Designing a minibinder against a bacterial HicB family protein

Target, a HicB family protein: MMRYRGYEARVEPDPRAGILHGEVVGIRDVITFQAESADQIEQAFHDSVDYYLGFCRRRGEHPETPGQ

Starting binder: GPPRVVIIQVSDDGPPIRVVRPIRTLRDVLRIADEVIEEYRDEISPRAARRLRRAAELAVEILRRRGVPDADPGGDVILSPRSRPER

Predicted structure:
Amino acid sequence: MMRYRGYEARVEPDPRAGILHGEVVGIRDVITFQAESADQIEQAFHDSVDYYLGFCRRRGEHPETPGQ
Amino acid sequence: GPPRVVIIQVSDDGPPIRVVRPIRTLRDVLRIADEVIEEYRDEISPRAARRLRRAAELAVEILRRRGVPDADPGGDVILSPRSRPER
Repeated sequence: MMRYRGYEARVEPDPRAGILHGEVVGIRDVITFQAESADQIEQAFHDSVDYYLGFCRRRGEHPETPGQ
Repeated sequence: GPPRVVIIQVSDDGPPIRVVRPIRTLRDVLRIADEVIEEYRDEISPRAARRLRRAAELAVEILRRRGVPDADPGGDVILSPRSRPER
């Protein structure tokens, strides 16, 4: 699993679409991301987590963290 | 409780495409994805649109496993005289 800023993500191939599909695990909120290559999927993971944290901050909400 | 936010991100050679909305039902996911595709049709390619639709289908599977209902249970959520619904 990939890890970034305290989040973990599972990545699986999507043969129907010819891409990689990722899902952050261990939280109730849903963060998914897709990219075409292994290098791009890691960047997509980082980008999606950064966006989620910024989104929560802009709304004055605490982001979920795994295990809380 | 249900997720407070659902993020569906599609990345390619350009800026990432994101669907970020409060979601109450699985039906909302597909509806919102179609709305984003229509609203941004001049900014996303047909290939990116197909990827976004597929991403929405996969997000539905995730949300279903997390117990999000297919549709609203049939009405207004105001159940108390002192409560106000969210808009």

Every structure and binding outcome described here is a computed prediction, and none has been measured.

1. How do R54->Q and R66->Y, both in the binder's second helix, affect the starting design? The result ranks far worse and is dropped. Binder R54 originally forms a salt bridge with target D14, while R66 pairs with target E23 and hydrogen-bonds to the backbone of V24, I27, R28 and D29. The mutant cannot be placed reliably on the target. Losing these arginine interactions is a likely cause, though either mutation could dominate.

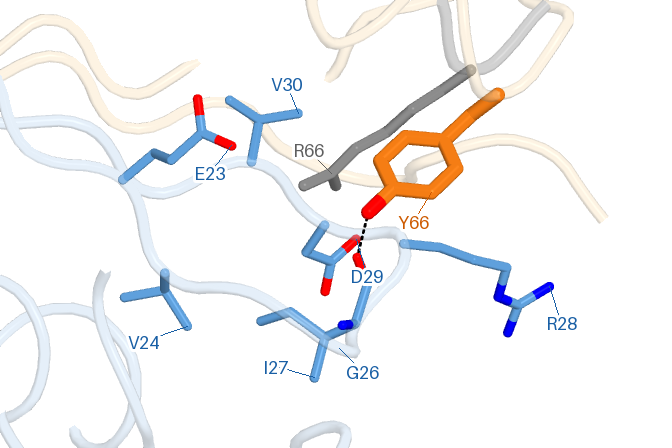
R66->Y is shown with the old side chain in gray, the new one in orange and target residues, including E23, V24 and I27 to V30, in blue. The close-ups each come from a single predicted structure, whose polar contacts are dashed; the description keeps to bonds found in a majority of the models.

2. What comes of V5->I in the first strand with I62->A in the second helix? The design ranks about the same, so neither is kept. Like valine, binder I5 lies against target D29, Y52 and F55 and pairs with the backbone of V30. Alanine at 62 gives up most of the contact with target E23 and V30, suggesting that bulk there is dispensable.

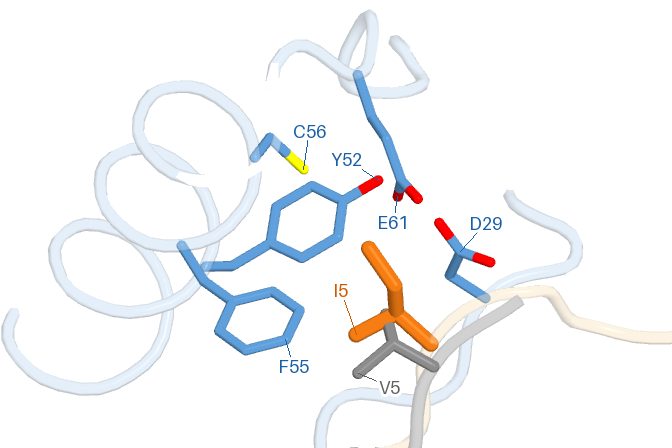
V5->I is shown beside target D29, Y52 and F55.

3. Does the ranking move with I7->K in the first strand and S11->R in the following loop? It stays about level, and the starting design is retained. Binder K7 keeps the backbone bonds to target V30 and T32 but touches Y51 instead of I31 and Y52. Binder position 11 loses its backbone bond to target Q34, while binder D76 gains a salt bridge with target R59. Gains and losses may cancel.

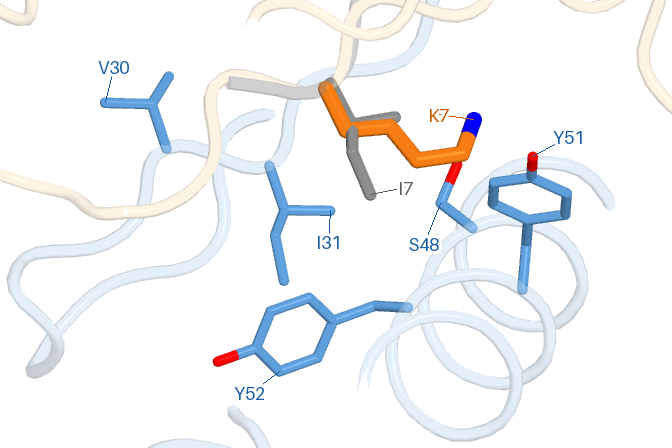
I7->K is shown with target I31, Y51 and Y52.

4. What happens when I8->V in the first strand joins R54->Y and L58->P in the second helix? This design ranks worse and is discarded. Beforehand, binder I8 only grazes target T32, R54 pairs with target D14, and L58 rests on target H21. No dependable pose emerges afterward. Proline may disrupt the helix and tyrosine cannot replace the salt bridge, but neither effect is isolated.

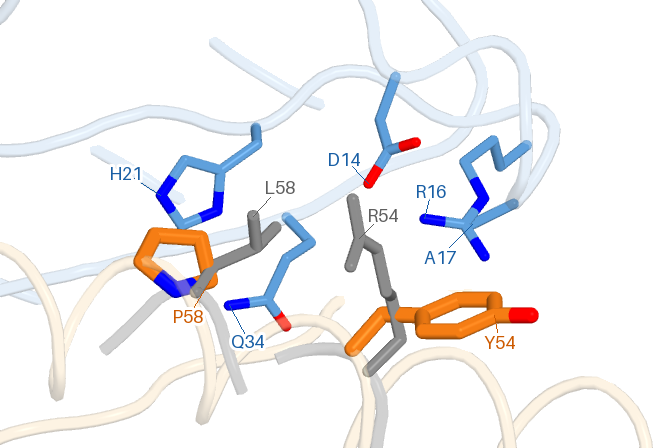
R54->Y and L58->P are shown near target D14, R16 and H21.

5. How does the binder fare with R18->E in the second strand and R47->Q in the second helix? It ranks worse, so both arginines stay. Binder position 18 loses its contact with target Y51, and position 47 its salt bridge with target E36. Neither replacement finds a lasting partner. Removing positive charge may also be unhelpful against this acidic target.

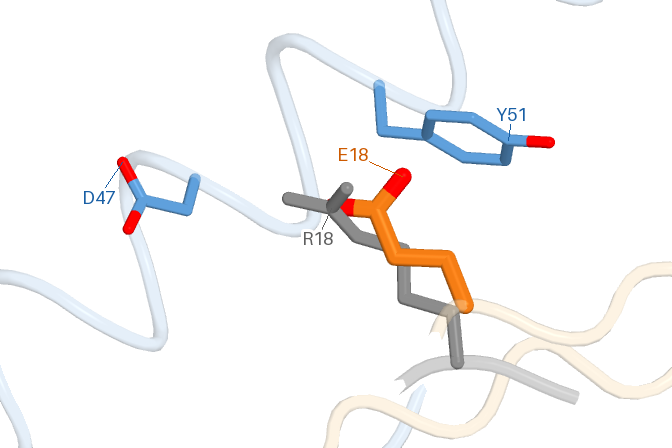
R18->E is shown with target D47 and Y51.

6. Where do the strand mutations Q9->E and R18->K, with L58->M in the second helix, leave the design? They leave it ranking worse, and none is kept. Binder K18 and M58 preserve the contacts with target Y51 and H21, respectively. Binder E9 still pairs with the target strand, but trades a hydrogen bond to target A44 for bonds to S48 and sits near D47. Repulsion between the two acids is a plausible cost.

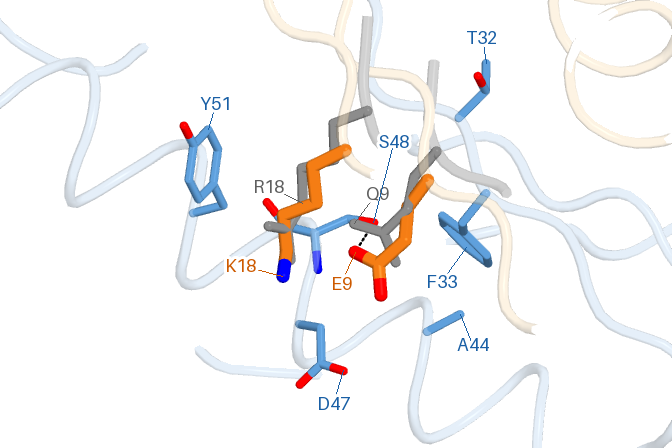
Q9->E and R18->K are shown with target A44, D47, S48 and Y51.

7. What is the effect of P3->A near the N terminus and I8->T in the first strand? The ranking is essentially unchanged, and the mutations are set aside. Alanine loses most of proline's contact with target D29 and V30. The pose also shifts: binder T8 takes up the backbone pairing with target T32 and Q34 that belonged to binder Q9, and binder R4 replaces V5 opposite target V30. The strand apparently has an alternative register, or alignment, one residue along.

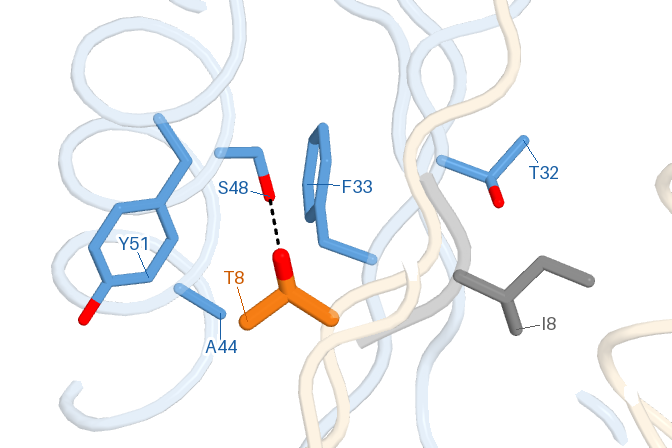
I8->T is shown near target T32, F33 and S48, with the old binder laid onto the new pose.

8. What follows from Q9->D and V20->I in the strands, plus I62->L in the second helix? The combination ranks worse, and the start remains the best design so far. Binder I20 and L62 keep their predecessors' partners. Binder D9 hydrogen-bonds to target S48 instead of A44, and binder S11 loses its backbone bond to target Q34. Together with step 6, this suggests that an acid suits position 9 poorly, although neither step tests it alone.

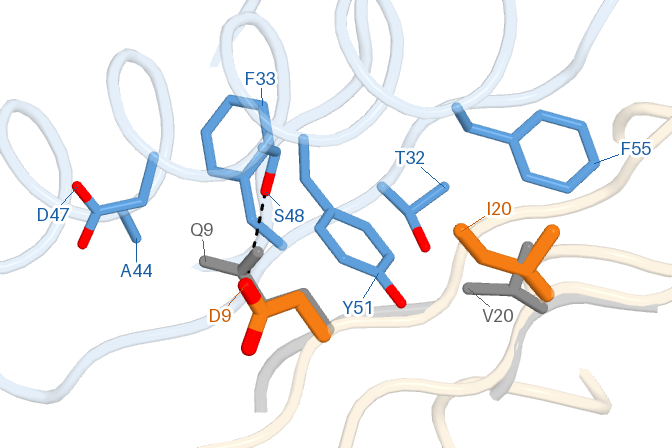
Q9->D and V20->I are shown with target F33, S48, Y51 and F55.

9. How do D12->E, in the loop after the first strand, and R18->K perform together? The pair ranks better and gives a new best design so far. Binder D12 only brushes target Q40, and E12 has no regular partner. Binder K18 touches target Y51 as arginine did. Elsewhere, binder D76 pairs with target R59, and binder I78 replaces V20 against target Y51. Those changes also appear in step 3 without benefit, so the contacts do not clearly explain the gain.

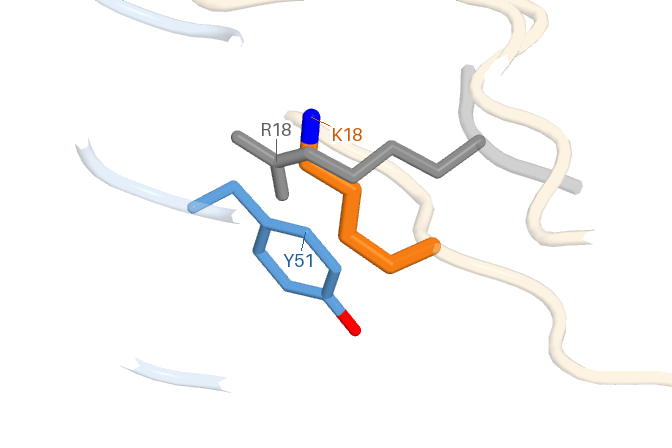
R18->K is shown beside target Y51, with the old binder laid onto the new pose.

10. What do V20->I in the second strand, T25->S in a loop and R51->L in the second helix do to that design? It ranks better with them, and all are carried forward. Binder L51 keeps the contact with target I19 while giving up a salt bridge to E36. Binder I20 only skims the target, and position 25 has no steady contact before or after. Leucine may suit the nonpolar I19, but its share of the gain is uncertain.

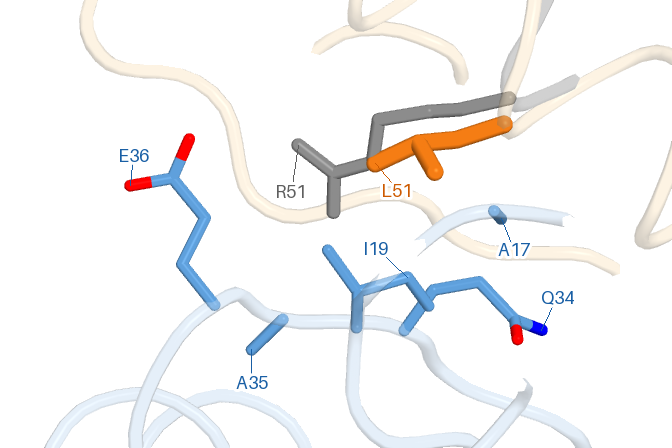
R51->L is shown with target A17, I19 and E36.

11. How does Q9->L in the first strand with I62->V in the second helix compare? It ranks better and becomes the best design so far. Binder V62 still meets target E23 and V30. Binder L9 gives up glutamine's hydrogen bonds and leans on target Q34 as the strand shifts, with binder R4 and V6 now bonding to the backbone of target V30. Leucine may favor this register, though a similar shift in step 7 brings no gain.

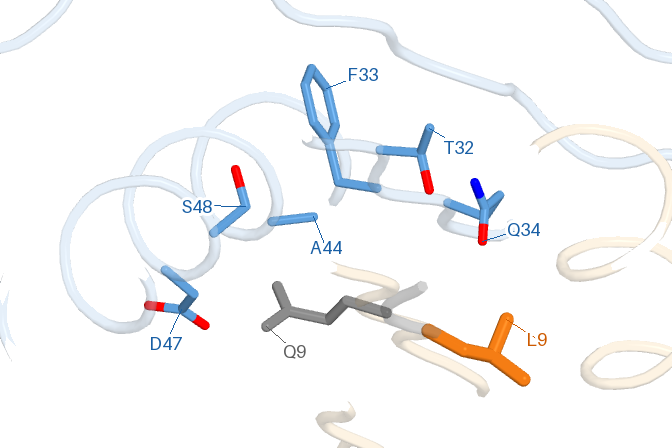
Q9->L is shown with target T32, F33, Q34 and S48.

12. What results from R4->Y in the first strand and L30->P in the first helix? The design ranks better, and both mutations are adopted. Binder R4 forms salt bridges with target D29 and E61. Tyrosine loses these but keeps the backbone pairing, lies against target D29, F55 and E61, and hydrogen-bonds to R59 and E61. A ring with a polar tip plausibly suits this mixed surface. Binder position 30 makes no steady target contact, though proline could act through the fold.

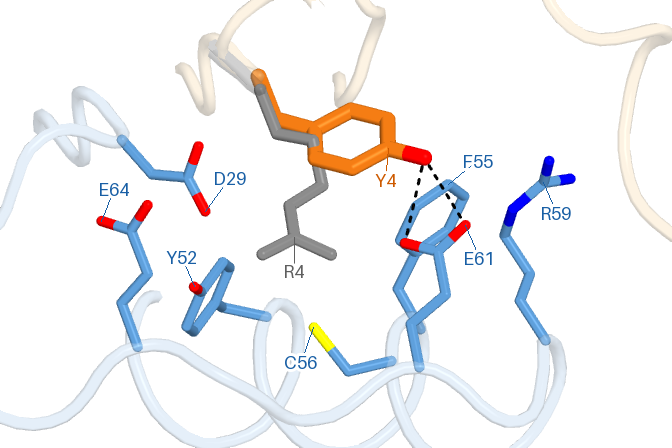
R4->Y is shown among target D29, F55, R59 and E61.

13. What about L9->F in the first strand with E86->L near the C terminus? This version ranks worse and is not kept. Binder F9 touches target Q34 just as leucine does, and position 86 has no lasting contact in either form. Binder D13 now approaches target E36, which may add repulsion, but the contacts offer no firm explanation.

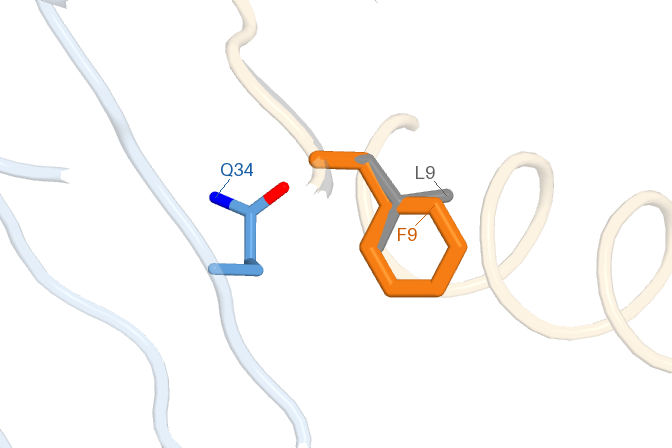
L9->F is shown beside target Q34.

14. How does the design respond to I8->W in the first strand and R65->K in the second helix? It ranks much as before, so I8 and R65 remain. In the shifted register, binder I8 sits against target F33, S48 and Y51, and tryptophan extends that contact to A44 and D47. Binder K65 preserves the salt bridge with target E23. There seems to be room for a large residue at 8, with no evident reward.

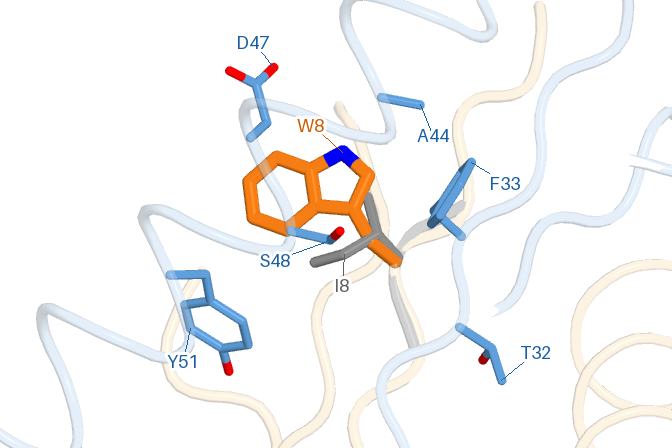
I8->W is shown with target F33, A44, D47, S48 and Y51.

15. What happens with I7->S in the first strand and the reversal V62->I? The design ranks worse, and both are rejected. Binder I62 touches target E23 and V30 as valine does. Binder I7 has little target contact, but S7 pairs with the backbone of target V30 and T32, as in the original register, and binder Y4 loses its bonds to target D29 and V30. This backward slip may explain the decline.

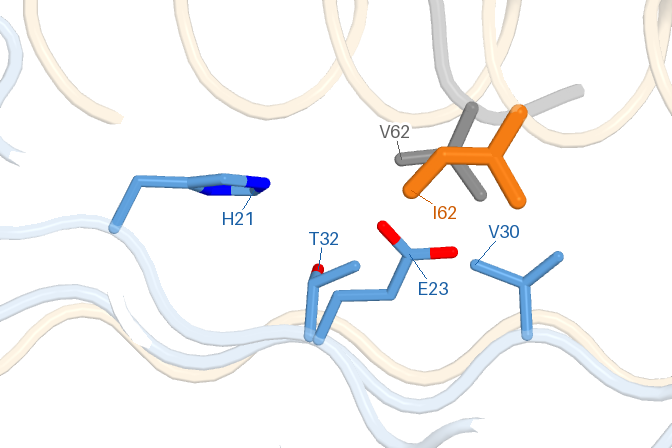
V62->I is shown with target H21, E23, V30 and T32.

16. Where does the design land with E12->K in the loop and V62->K in the second helix? It ranks about level with the best design so far, which is retained. Binder K12 keeps the backbone bond to target E36 and removes a pairing of like charges. Binder K62 keeps valine's contacts, adding a salt bridge to target E23 and a hydrogen bond to H21. These favorable-looking changes bring no clear gain, perhaps because water competes for such polar groups.

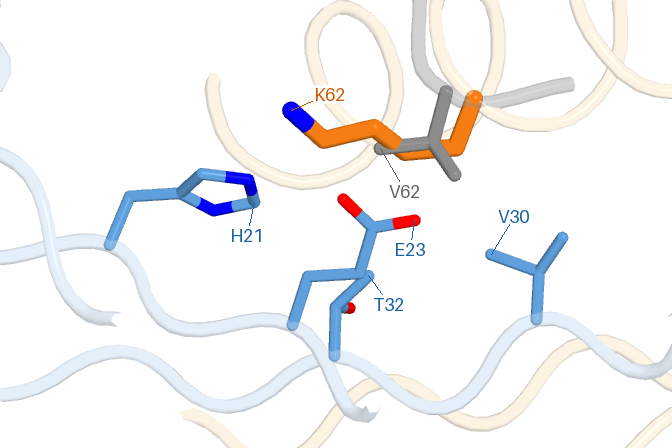
V62->K is shown near target H21, E23 and V30.

17. What do I20->Y in the second strand and L63->I in the second helix produce? The design ranks far worse, and neither is kept. Binder I20 by now nestles against target Y51, Y52 and F55, whereas tyrosine misses Y52. Binder I63 still touches target V30, but binder R66 no longer does, and binder Y4 loses target F55. The larger ring at 20 may crowd the aromatic patch, though the branched isoleucine could also disturb the helix.

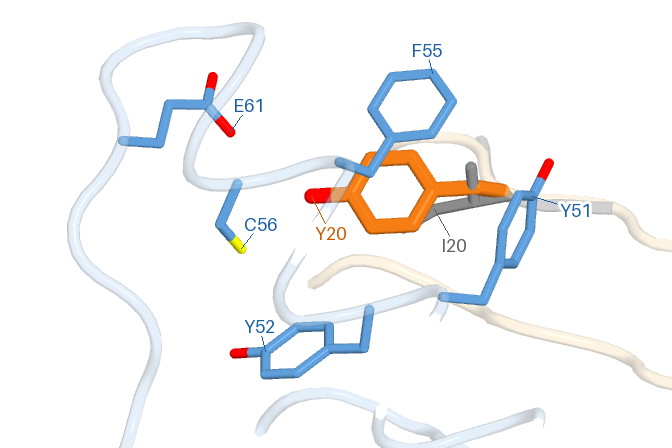
I20->Y is shown with target Y51, Y52 and F55.

The best design overall comes from step 12 and ranks far better than the start, with a confidently predicted interface. It carries R4->Y, Q9->L, D12->E, R18->K, V20->I, T25->S, L30->P, R51->L and I62->V.

Its sequence is: GPPYVVIILVSEDGPPIKVIRPIRSLRDVPRIADEVIEEYRDEISPRAARLLRRAAELAVEVLRRRGVPDADPGGDVILSPRSRPER

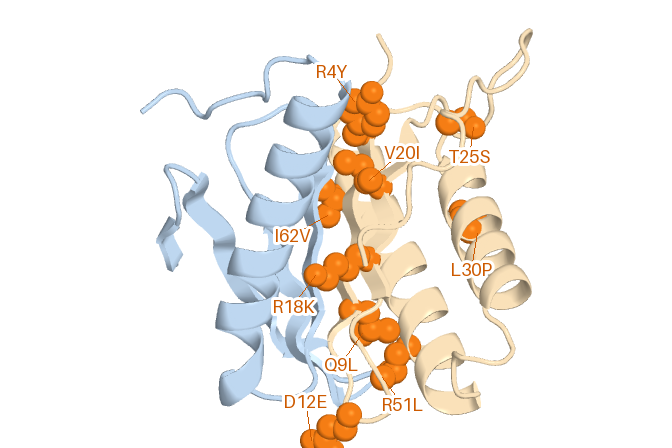
The final complex is shown with the target in pale blue, the binder in pale orange and side chains that differ from the start as orange spheres.

The predictions favor a binder whose first strand pairs with target V30, T32 and Q34 through the backbone of binder positions 4, 6, 8 and 10. In this register they favor tyrosine at 4, leucine at 9 and keeping isoleucine at 7. Nonpolar side chains at binder 6, 8 and 20 cover the target's aromatic patch of F33, Y51, Y52 and F55, with binder K18 also reaching target Y51.

Along the binder's second helix, the favored design matches target acids with positive charges: R47 with target E36, R54 with target D14, and R65 and R66 with target E23. Binder R66 also bonds to the neighboring target backbone. Binder leucines 51, 58 and 63 cover target I19, H21 and V30, respectively, while binder position 62 appears tolerant.

The predictions disfavor designs with an acid at binder 9 or 18, an aromatic ring at 9 or 20, serine at 7, proline at 58, or loss of the arginines at 47, 54 and 66. Each of these preferences is inferred from mutations made in combination.